Scientist: The target is a helix-turn-helix domain protein from Roseburia: MIINNIRRVIRSKGLKQCVVAEKAGFTPNAFSSMLNERKAIMAEYIPDIALALGVSVNELYKKGDD

The starting binder is an antibody Fv, numbered sequentially along each chain: VH: QVQLVQSGAEVKKPGASVKVSCKASGYTFTDTIIHWVRQAPGQGLEWMGYINVARGSAKYAQNFQDRVTMTRDTSISTAYMELSRLRSDDTAVYYCARPLNPDRIANMKYWGQGTTVTVSS VL: DIVMSQSPSSLSASVGDRVTITCKSSQSLTRLNSNKNSLAWYQQKPGKSPKLLIYWGSKLVSGVPDRFSGSGSGTDFTLTISSLQPEDFATYYCQQDFDGFTFGQGTKLEIK

This is the structural model for those sequences.
């Protein structure tokens, strides 16, 4: 699940969620809502989120343990 | 329809403070941010900062960080910008603005009508 | 801090003319993974609030006439008005949103 990958990268890199949101061009509230599944993450958002996290887009689609 | 309606013109003396209001309607106020932008007479646009309406936290432009406070009252859907220790070069029209997409921070689509603040001795 | 420079500072043109206004940034505004340009164009008429025309460098806002177009990438951007109309008399500002929010100093367009 892409949300789990986003959370994992934030955790592993010690990033602040609100800083990631702003770097990706989102309000902190909108990004929080996406991670908590209150808002959809549109496919066109993924490149911006990946850039803000400092990872490739493939890293966010990586199939982990589920 | 999204609307931002600002408070009326203000005349202030140097050293005073001014608090401009921006009442929002036509959308859920807490879903997004409000920018503040000013324009001195005959000059360009200058970004002052934005407030995260839901959290009440703000991000300020460096030049204003020590004099500006951005707040809001969610019960009346109103954002505020307060500028302290006014100087004559703070004479300007002050605008509030909201992003085109409420989930984004960029691309200011909706603007208030502007509030003229005149600082004179 | 990202510096934005517009040229020319002012220009005069006739109705029907093709007009170009340029905007240069001190660093690239192109977001690598999405190829979005963090650059917008605004129009402002005297005594009025700014009006967003274009975002992401080239995306036209709904309701803006298609005689307006934006192009460019990296550090160099252009606003073009293909056939100038009397209502296009205004000042035009570019604005970056790559890091912070910085407006160019403006270009005043006068219609002869």
């Amino acid at each position: 699940m892409i949300i789990n990958n986003i959370r994992r990268v934030i955790r592993s890199k010690g990033l602040k969620q609100c800083v990631v949101a702003e770097k990706a061009g989102f309000t902190p509230n909108a990004f929080s809502s996406m991670l908590n599944e209150r808002k959809a993450i549109m496919a066109e958002y993924i490149p911006d989120i990946a850039l803000a996290l400092g990872v490739s887009v493939n890293e966010l689609y990586k199939k982990g343990d589920d | 329809q999204v609307q931002l309606v600002q408070s009326g013109a203000e005349v202030k003396k140097p050293g005073a403070s001014v608090k401009v209001s921006c009442k929002a309607s036509g959308y859920t106020f807490t879903d997004t941010i409000i920018h503040w932008v000013r324009q001195a007479p005959g000059q360009g646009l200058e970004w002052m900062g934005y407030i995260n309406v839901a959290r009440g936290s703000a991000k300020y432009a460096q030049n204003f960080q020590d004099r500006v406070t951005m707040t809001r009252d969610t019960s009346i859907s109103t954002a505020y910008m307060e500028l302290s220790r006014l100087r004559s070069d703070d004479t300007a029209v002050y605008y509030c603005a909201r992003p085109l997409n409420p989930d984004r921070i960029a691309n200011m689509k909706y603007w208030g009508q502007g509030t003229t603040v005149t600082v004179s001795s | 801090d990202i510096v934005m420079s517009q040229s020319p500072s002012s220009l005069s043109a006739s109705v029907g003319d093709r007009v170009t206004i340029t905007c240069k940034s001190s660093q690239s505004l192109t977001r690598l993974n999405s190829n979005k340009n963090s650059l917008a164009w605004y129009q402002q008429k005297p005594g009025k609030s700014p009006k967003l025309l274009i975002y992401w460098g080239s995306k036209l806002v709904s309701g803006v006439p298609d005689r307006f177009s934006g192009s460019g990438s990296g550090t160099d951007f252009t606003l073009t008005i293909s056939s100038l109309q009397p209502e296009d008399f205004a000042t035009y500002y570019c604005q970056q949103d790559f890091d912070g929010f910085t407006f160019g100093q403006g270009t005043k367009l006068e219609i002869k």

Where do they meet?

Colleague: The site spans the target's G25–T27 loop, neighbouring helix residues such as E22 and N29, loop residue K39, and a helical stretch from E44 to L51. Nothing here is measured: structures and binding effects alike are computed predictions.

Scientist: What happens in the first round, with heavy-chain D103→L and light-chain N33→W?

Colleague: Heavy-chain D103 shares a backbone hydrogen bond with target T27, touches A30 and forms a salt bridge with K39. Light-chain N33 rests against target P47. Predicted binding is essentially unchanged, so the starting design remains our reference. Leucine keeps everything but the salt bridge, while tryptophan adds target S56 and V57, possibly offsetting that loss.

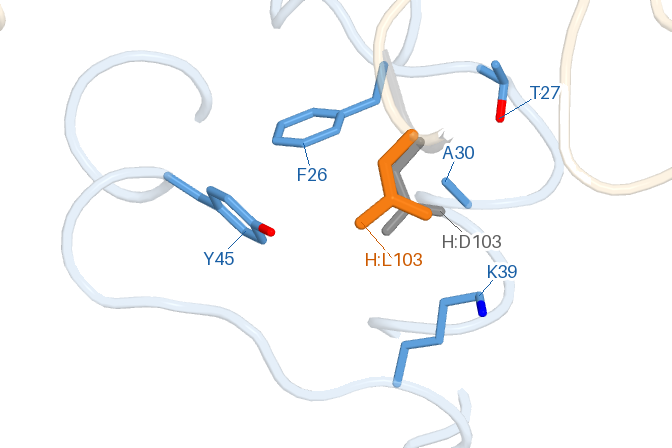
Heavy-chain D103→L, with the old side chain gray, the new one orange and target residues including T27, A30 and K39 blue. In every panel, a dashed line is a polar contact in that particular model; the discussion ignores those that don't recur across predictions.

Scientist: What about light-chain L32→G?

Colleague: The leucine only grazes target L51. The replacement is predicted to strengthen binding, and this design becomes the reference. Glycine makes no lasting contact, and light-chain N33 leaves target P47, so the contacts don't explain the gain.

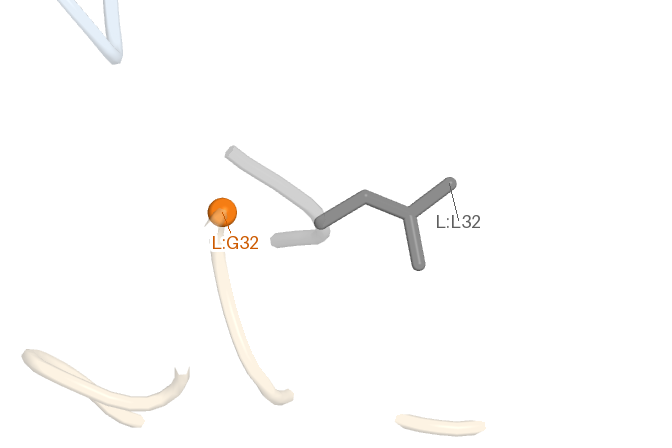
Light-chain L32→G, with no target residue near enough to draw.

Scientist: And heavy-chain R104→Y together with I105→T?

Colleague: The arginine lies against target F26 and pairs with D48. The isoleucine touches target E22, G25 and T27, bonding to G25 backbone to backbone. Predicted affinity is lower, and neither is kept. Tyrosine contacts target G25, F26 and Y45 but offers D48 only a neutral hydrogen bond. Threonine keeps the backbone bond with less packing, and heavy-chain Y50 loses its hydrogen bond to target E22. Either replacement could be responsible.

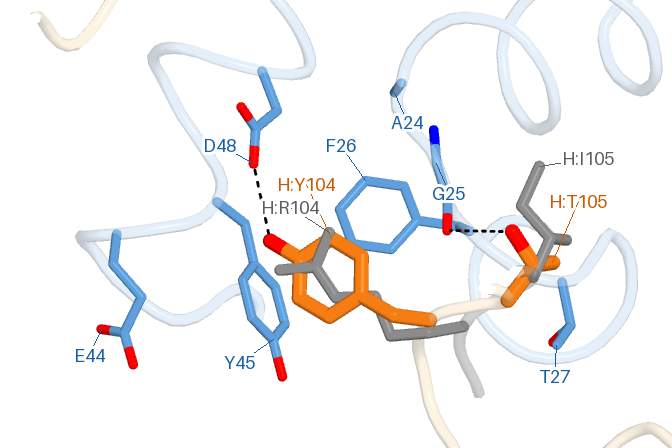
Heavy-chain R104→Y and I105→T beside target G25, F26, T27, Y45 and D48.

Scientist: How does heavy-chain A54→D fare?

Colleague: Alanine just brushes target N29. Predicted binding stays about level, so the reference stands. Aspartate hydrogen-bonds to that asparagine, and heavy-chain R55 settles against target P28. Perhaps the cost of stripping water from a carboxylate cancels these gains.

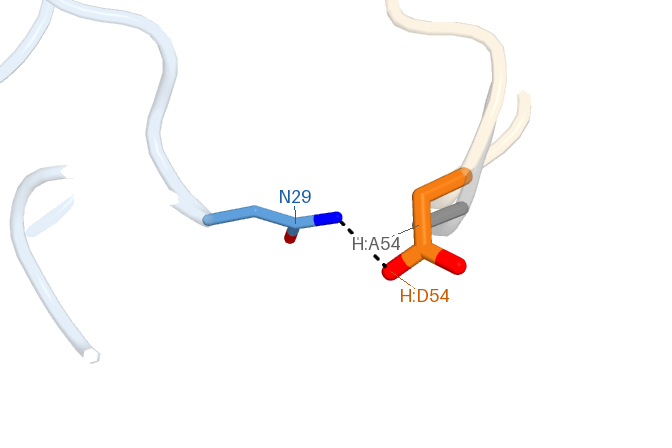
Heavy-chain A54→D next to target N29.

Scientist: What comes of heavy-chain D103→E with R104→G?

Colleague: The original residues form the salt bridges to target K39 and D48, respectively. Predicted binding is sharply reduced, and the pair is dropped. The antibody cannot be placed reliably, so its new contacts are unknown. Glycine removes the arginine's charge and bulk and may loosen the loop, though the longer glutamate could also contribute.

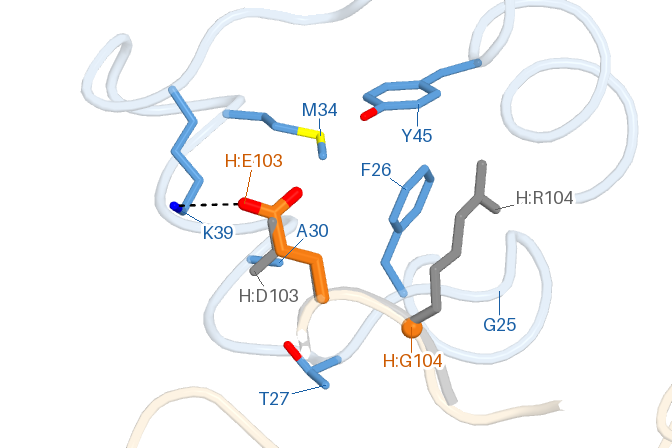
Heavy-chain D103→E and R104→G with target F26, T27, K39 and Y45.

Scientist: Suppose the round combines heavy-chain A54→T and D103→S?

Colleague: Alanine skims target N29, while aspartate engages target T27, A30 and K39. This combination is predicted to weaken binding and is set aside. Threonine rests against target N29. Serine keeps the backbone bond but loses target A30 and holds K39 by a hydrogen bond alone. Its smaller size may matter, since uncharged leucine is tolerated in the first round, but neither round isolates this position.

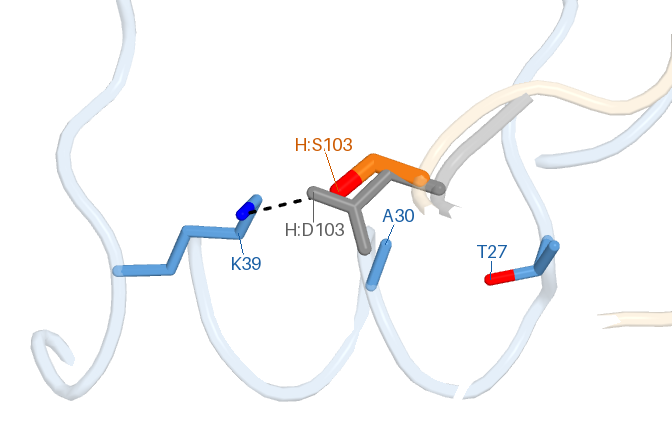
Heavy-chain D103→S among target T27, A30 and K39.

Scientist: And heavy-chain D103→W with light-chain R31→Y?

Colleague: The aspartate has those same contacts, and the arginine lightly touches target K23, D48 and L51. Predicted affinity is lower, leaving the reference in place. Tryptophan retains the backbone bond, meets target F26 and K39 and hydrogen-bonds to Y45, while tyrosine lies against target D48 and L51. The added aromatic contacts may not repay the lost salt bridge and the positive charge removed near target D48.

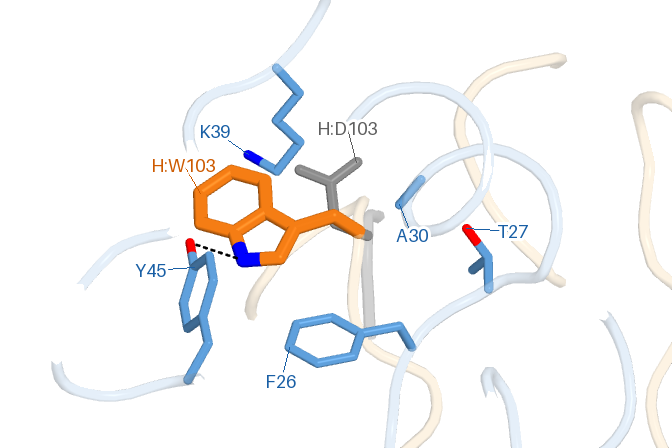
Heavy-chain D103→W with target F26, T27, K39 and Y45.

Scientist: What do heavy-chain V53→G and A54→S do?

Colleague: Valine has no persistent target contact, and alanine scarcely reaches target N29. Predicted binding is improved, so both enter the reference. Serine hydrogen-bonds to target N29, while glycine makes no stable contact. Aspartate bonds to the same residue without benefit, so serine's neutrality or glycine's backbone freedom may make the difference.

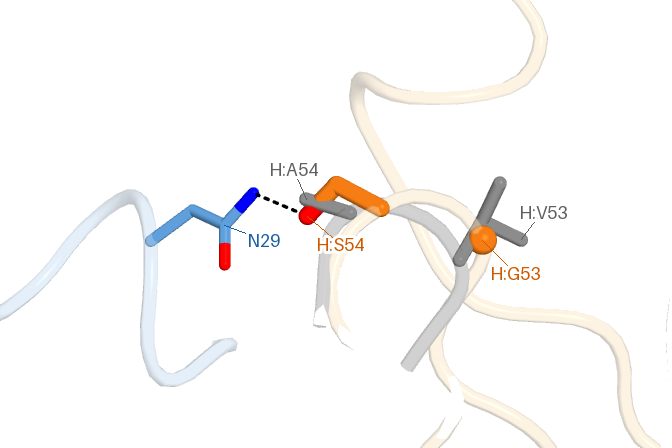
Heavy-chain V53→G and A54→S near target N29.

Scientist: How about light-chain N33→D?

Colleague: In this reference, the asparagine has no regular partner on the target. Predicted affinity is about the same, and the replacement isn't retained. Aspartate merely grazes target V57, probably too little to matter.

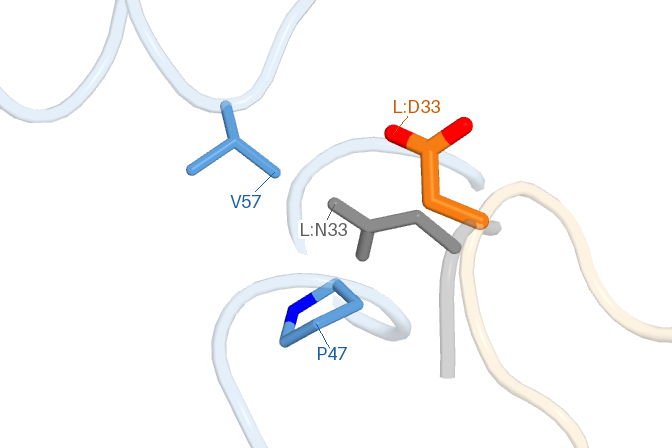
Light-chain N33→D with target P47 and V57.

Scientist: What follows from heavy-chain R55→E plus light-chain K36→Y?

Colleague: The arginine leans on target P28 and hydrogen-bonds to N29, and the lysine forms a salt bridge with target D48. Predicted binding is reduced, so both originals stay. Glutamate only brushes target N29, and tyrosine hydrogen-bonds to target D48. Lost packing and a lost charge pair are both plausible causes.

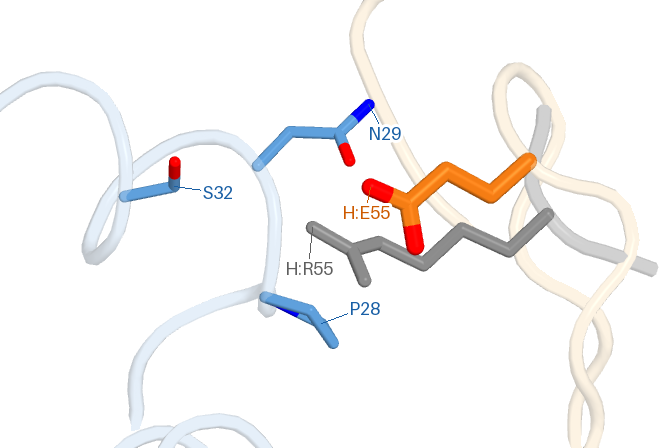
Heavy-chain R55→E beside target P28, N29 and S32.

Scientist: And heavy-chain Y50→R with R104→D?

Colleague: Tyrosine hydrogen-bonds to target E22, while the existing arginine engages target F26 and D48. The pair is predicted to weaken binding greatly and is discarded. No dependable arrangement emerges. Aspartate would put negative charge near target D48, which suggests repulsion, but its effect can't be separated from its partner's.

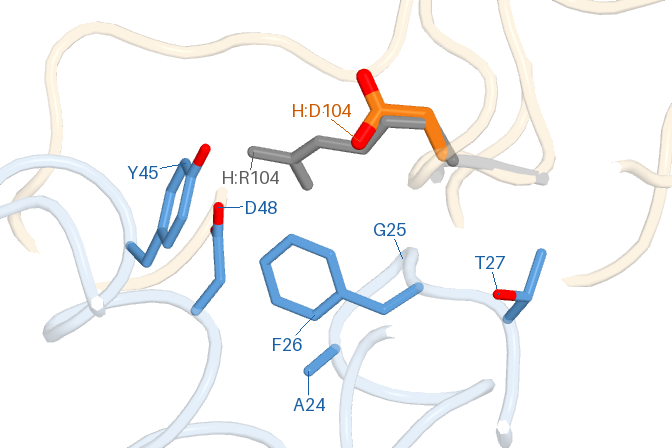
Heavy-chain R104→D with target F26, Y45 and D48.

Scientist: What about light-chain K36→Y alongside D99→S?

Colleague: The lysine pairs with target D48, and the aspartate makes no consistent target contact. Predicted affinity is lower, so the reference holds. Tyrosine touches and hydrogen-bonds to target D48, while serine finds no partner. Both rounds containing this tyrosine lose ground, suggesting that the target's carboxylate prefers a positive charge, although neither tests it alone.

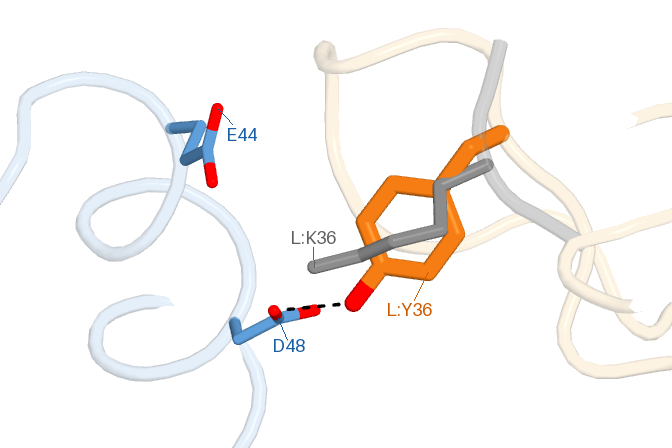
Light-chain K36→Y near target E44 and D48.

Scientist: How do heavy-chain R104→N and I105→W fare?

Colleague: Arginine contacts target F26 and D48, and isoleucine lies along target E22, G25 and T27. Predicted binding is greatly reduced, and neither carries forward. The placement is too uncertain to read contacts from. Asparagine cannot supply the salt bridge, and tryptophan may crowd the backbone pairing with target G25.

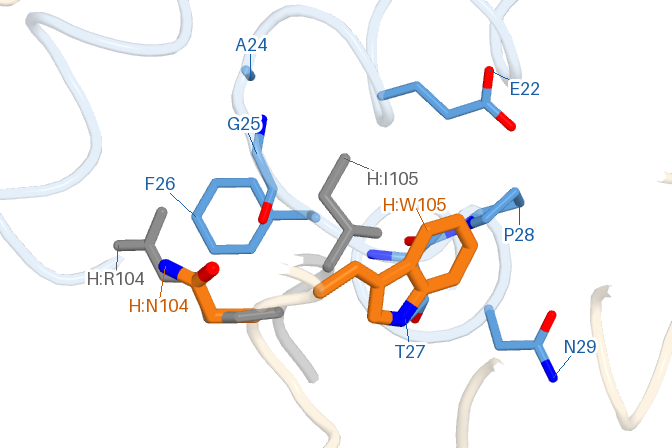
Heavy-chain R104→N and I105→W, laid onto the reference's pose, with target E22, G25, F26 and T27.

Scientist: What happens with heavy-chain I33→F and N52→I?

Colleague: The old isoleucine just reaches target T27, and the asparagine skims target P28 and N29. Predicted affinity is higher, making this the reference. Phenylalanine covers target E22, F26 and T27, and the new isoleucine also meets T27. Elsewhere, heavy-chain D31 takes over from S54 in bonding to target N29, light-chain S34 meets target P47, and light-chain K36 bonds to the backbone of target E44. Heavy-chain I105 lets go of target T27, and light-chain R31 loses its bond to the backbone of target K23. Fuller nonpolar coverage of the target loop may explain the net gain, though neither replacement can take sole credit.

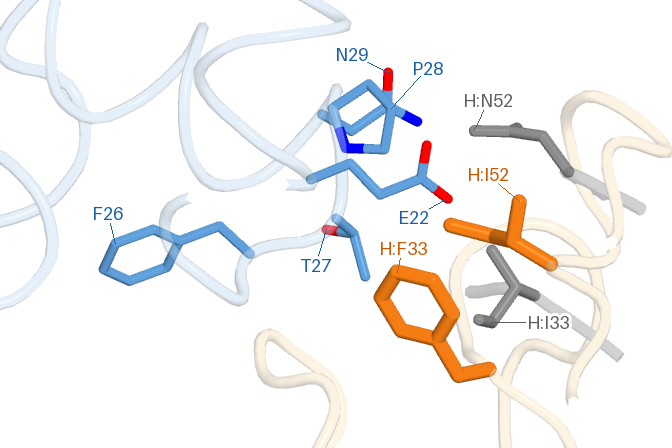
Heavy-chain I33→F and N52→I with target E22, F26, T27, P28 and N29.

Scientist: And heavy-chain F33→Y?

Colleague: That phenylalanine sits against target E22, F26 and T27. The replacement is predicted to weaken binding severely, so phenylalanine stays. Tyrosine contacts target T27 and P28 instead. Heavy-chain I105 picks up target E22 and F26, but heavy-chain I52 leaves target T27, heavy-chain D31 loses its bond to target N29, and light-chain R31 loses a salt bridge to target D48. The extra hydroxyl apparently fits poorly, shifting the ring and disturbing the wider interface.

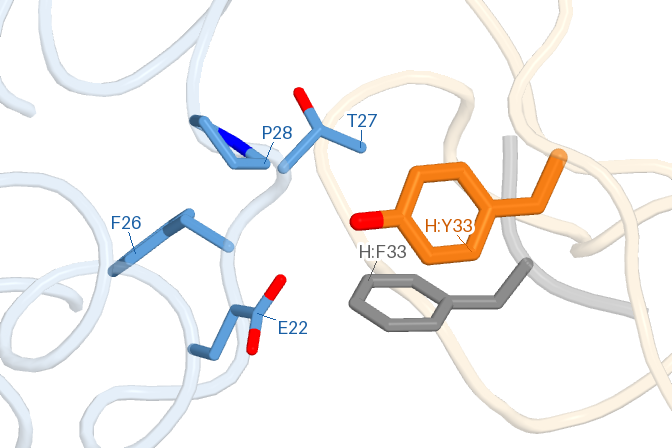
Heavy-chain F33→Y beside target E22, F26, T27 and P28.

Scientist: What does light-chain F98→G do?

Colleague: This ring makes only glancing contact with target L51. Predicted affinity is much lower, and the reference is kept. Glycine has no stable target contact. Heavy-chain F33 also loses target F26, while light-chain R31 and W56 lose target L51 and E44, respectively. The ring may therefore brace the antibody's loops, a role its direct contact would not reveal.

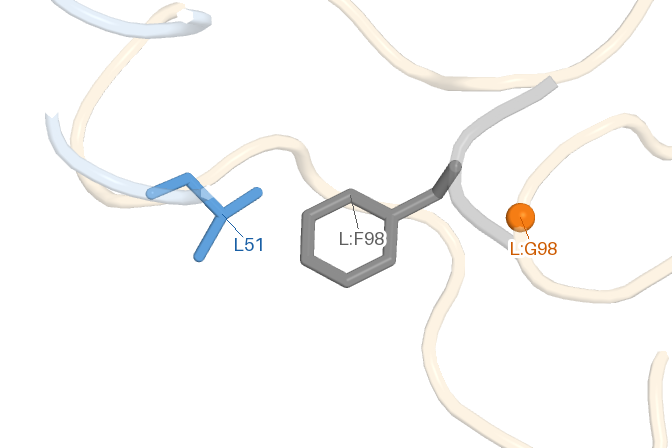
Light-chain F98→G near target L51.

Scientist: How about light-chain S34→G with K36→I?

Colleague: Serine rests on target P47, and lysine engages both target D48 and the E44 backbone. Predicted binding is strongly reduced, so neither is adopted. Glycine loses the contact, isoleucine only grazes the two acidic residues, and heavy-chain F33 and I52 lose packing too. Removing these light-chain anchors probably unsettles the whole interface.

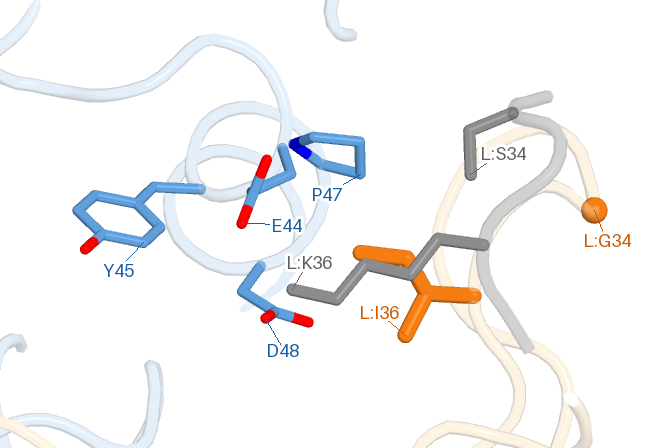
Light-chain S34→G and K36→I with target E44, Y45, P47 and D48.

Scientist: Which design comes out best overall?

Colleague: The one carrying light-chain L32→G and heavy-chain I33→F, N52→I, V53→G and A54→S. Its predicted binding is greatly improved over the start, with moderate confidence in the modelled interface.

Its sequence is: VH: QVQLVQSGAEVKKPGASVKVSCKASGYTFTDTFIHWVRQAPGQGLEWMGYIIGSRGSAKYAQNFQDRVTMTRDTSISTAYMELSRLRSDDTAVYYCARPLNPDRIANMKYWGQGTTVTVSS VL: DIVMSQSPSSLSASVGDRVTITCKSSQSLTRGNSNKNSLAWYQQKPGKSPKLLIYWGSKLVSGVPDRFSGSGSGTDFTLTISSLQPEDFATYYCQQDFDGFTFGQGTKLEIK

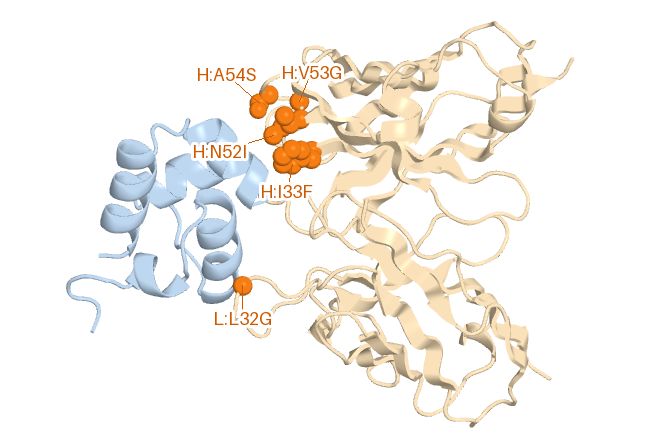
The whole final complex, with the target pale blue, the binder pale orange and side chains that differ from the start as orange spheres.

Scientist: So what does this target want from a binder?

Colleague: The predictions favor backbone pairing and nonpolar cover at the target's G25–T27 loop. Heavy-chain D103 and I105 supply the backbone bonds, with heavy-chain F33 and I52 packed alongside. They also favor positive side chains around target D48, from heavy-chain R104 and light-chain R31 and K36. Heavy-chain D103 pairs with target K39, although leucine is tolerated there in one combination. At the edge, heavy-chain D31 offers target N29 a hydrogen bond, and heavy-chain R55 rests on target P28. Small residues suit light-chain position 32 and, taken together, heavy-chain positions 53 and 54.

The predictions argue against tyrosine at heavy-chain position 33 and against stripping the ring from light-chain F98. They also discourage replacing heavy-chain R104 or light-chain K36: every pair that does so lowers predicted affinity, even when a neutral hydrogen bond to target D48 takes the salt bridge's place.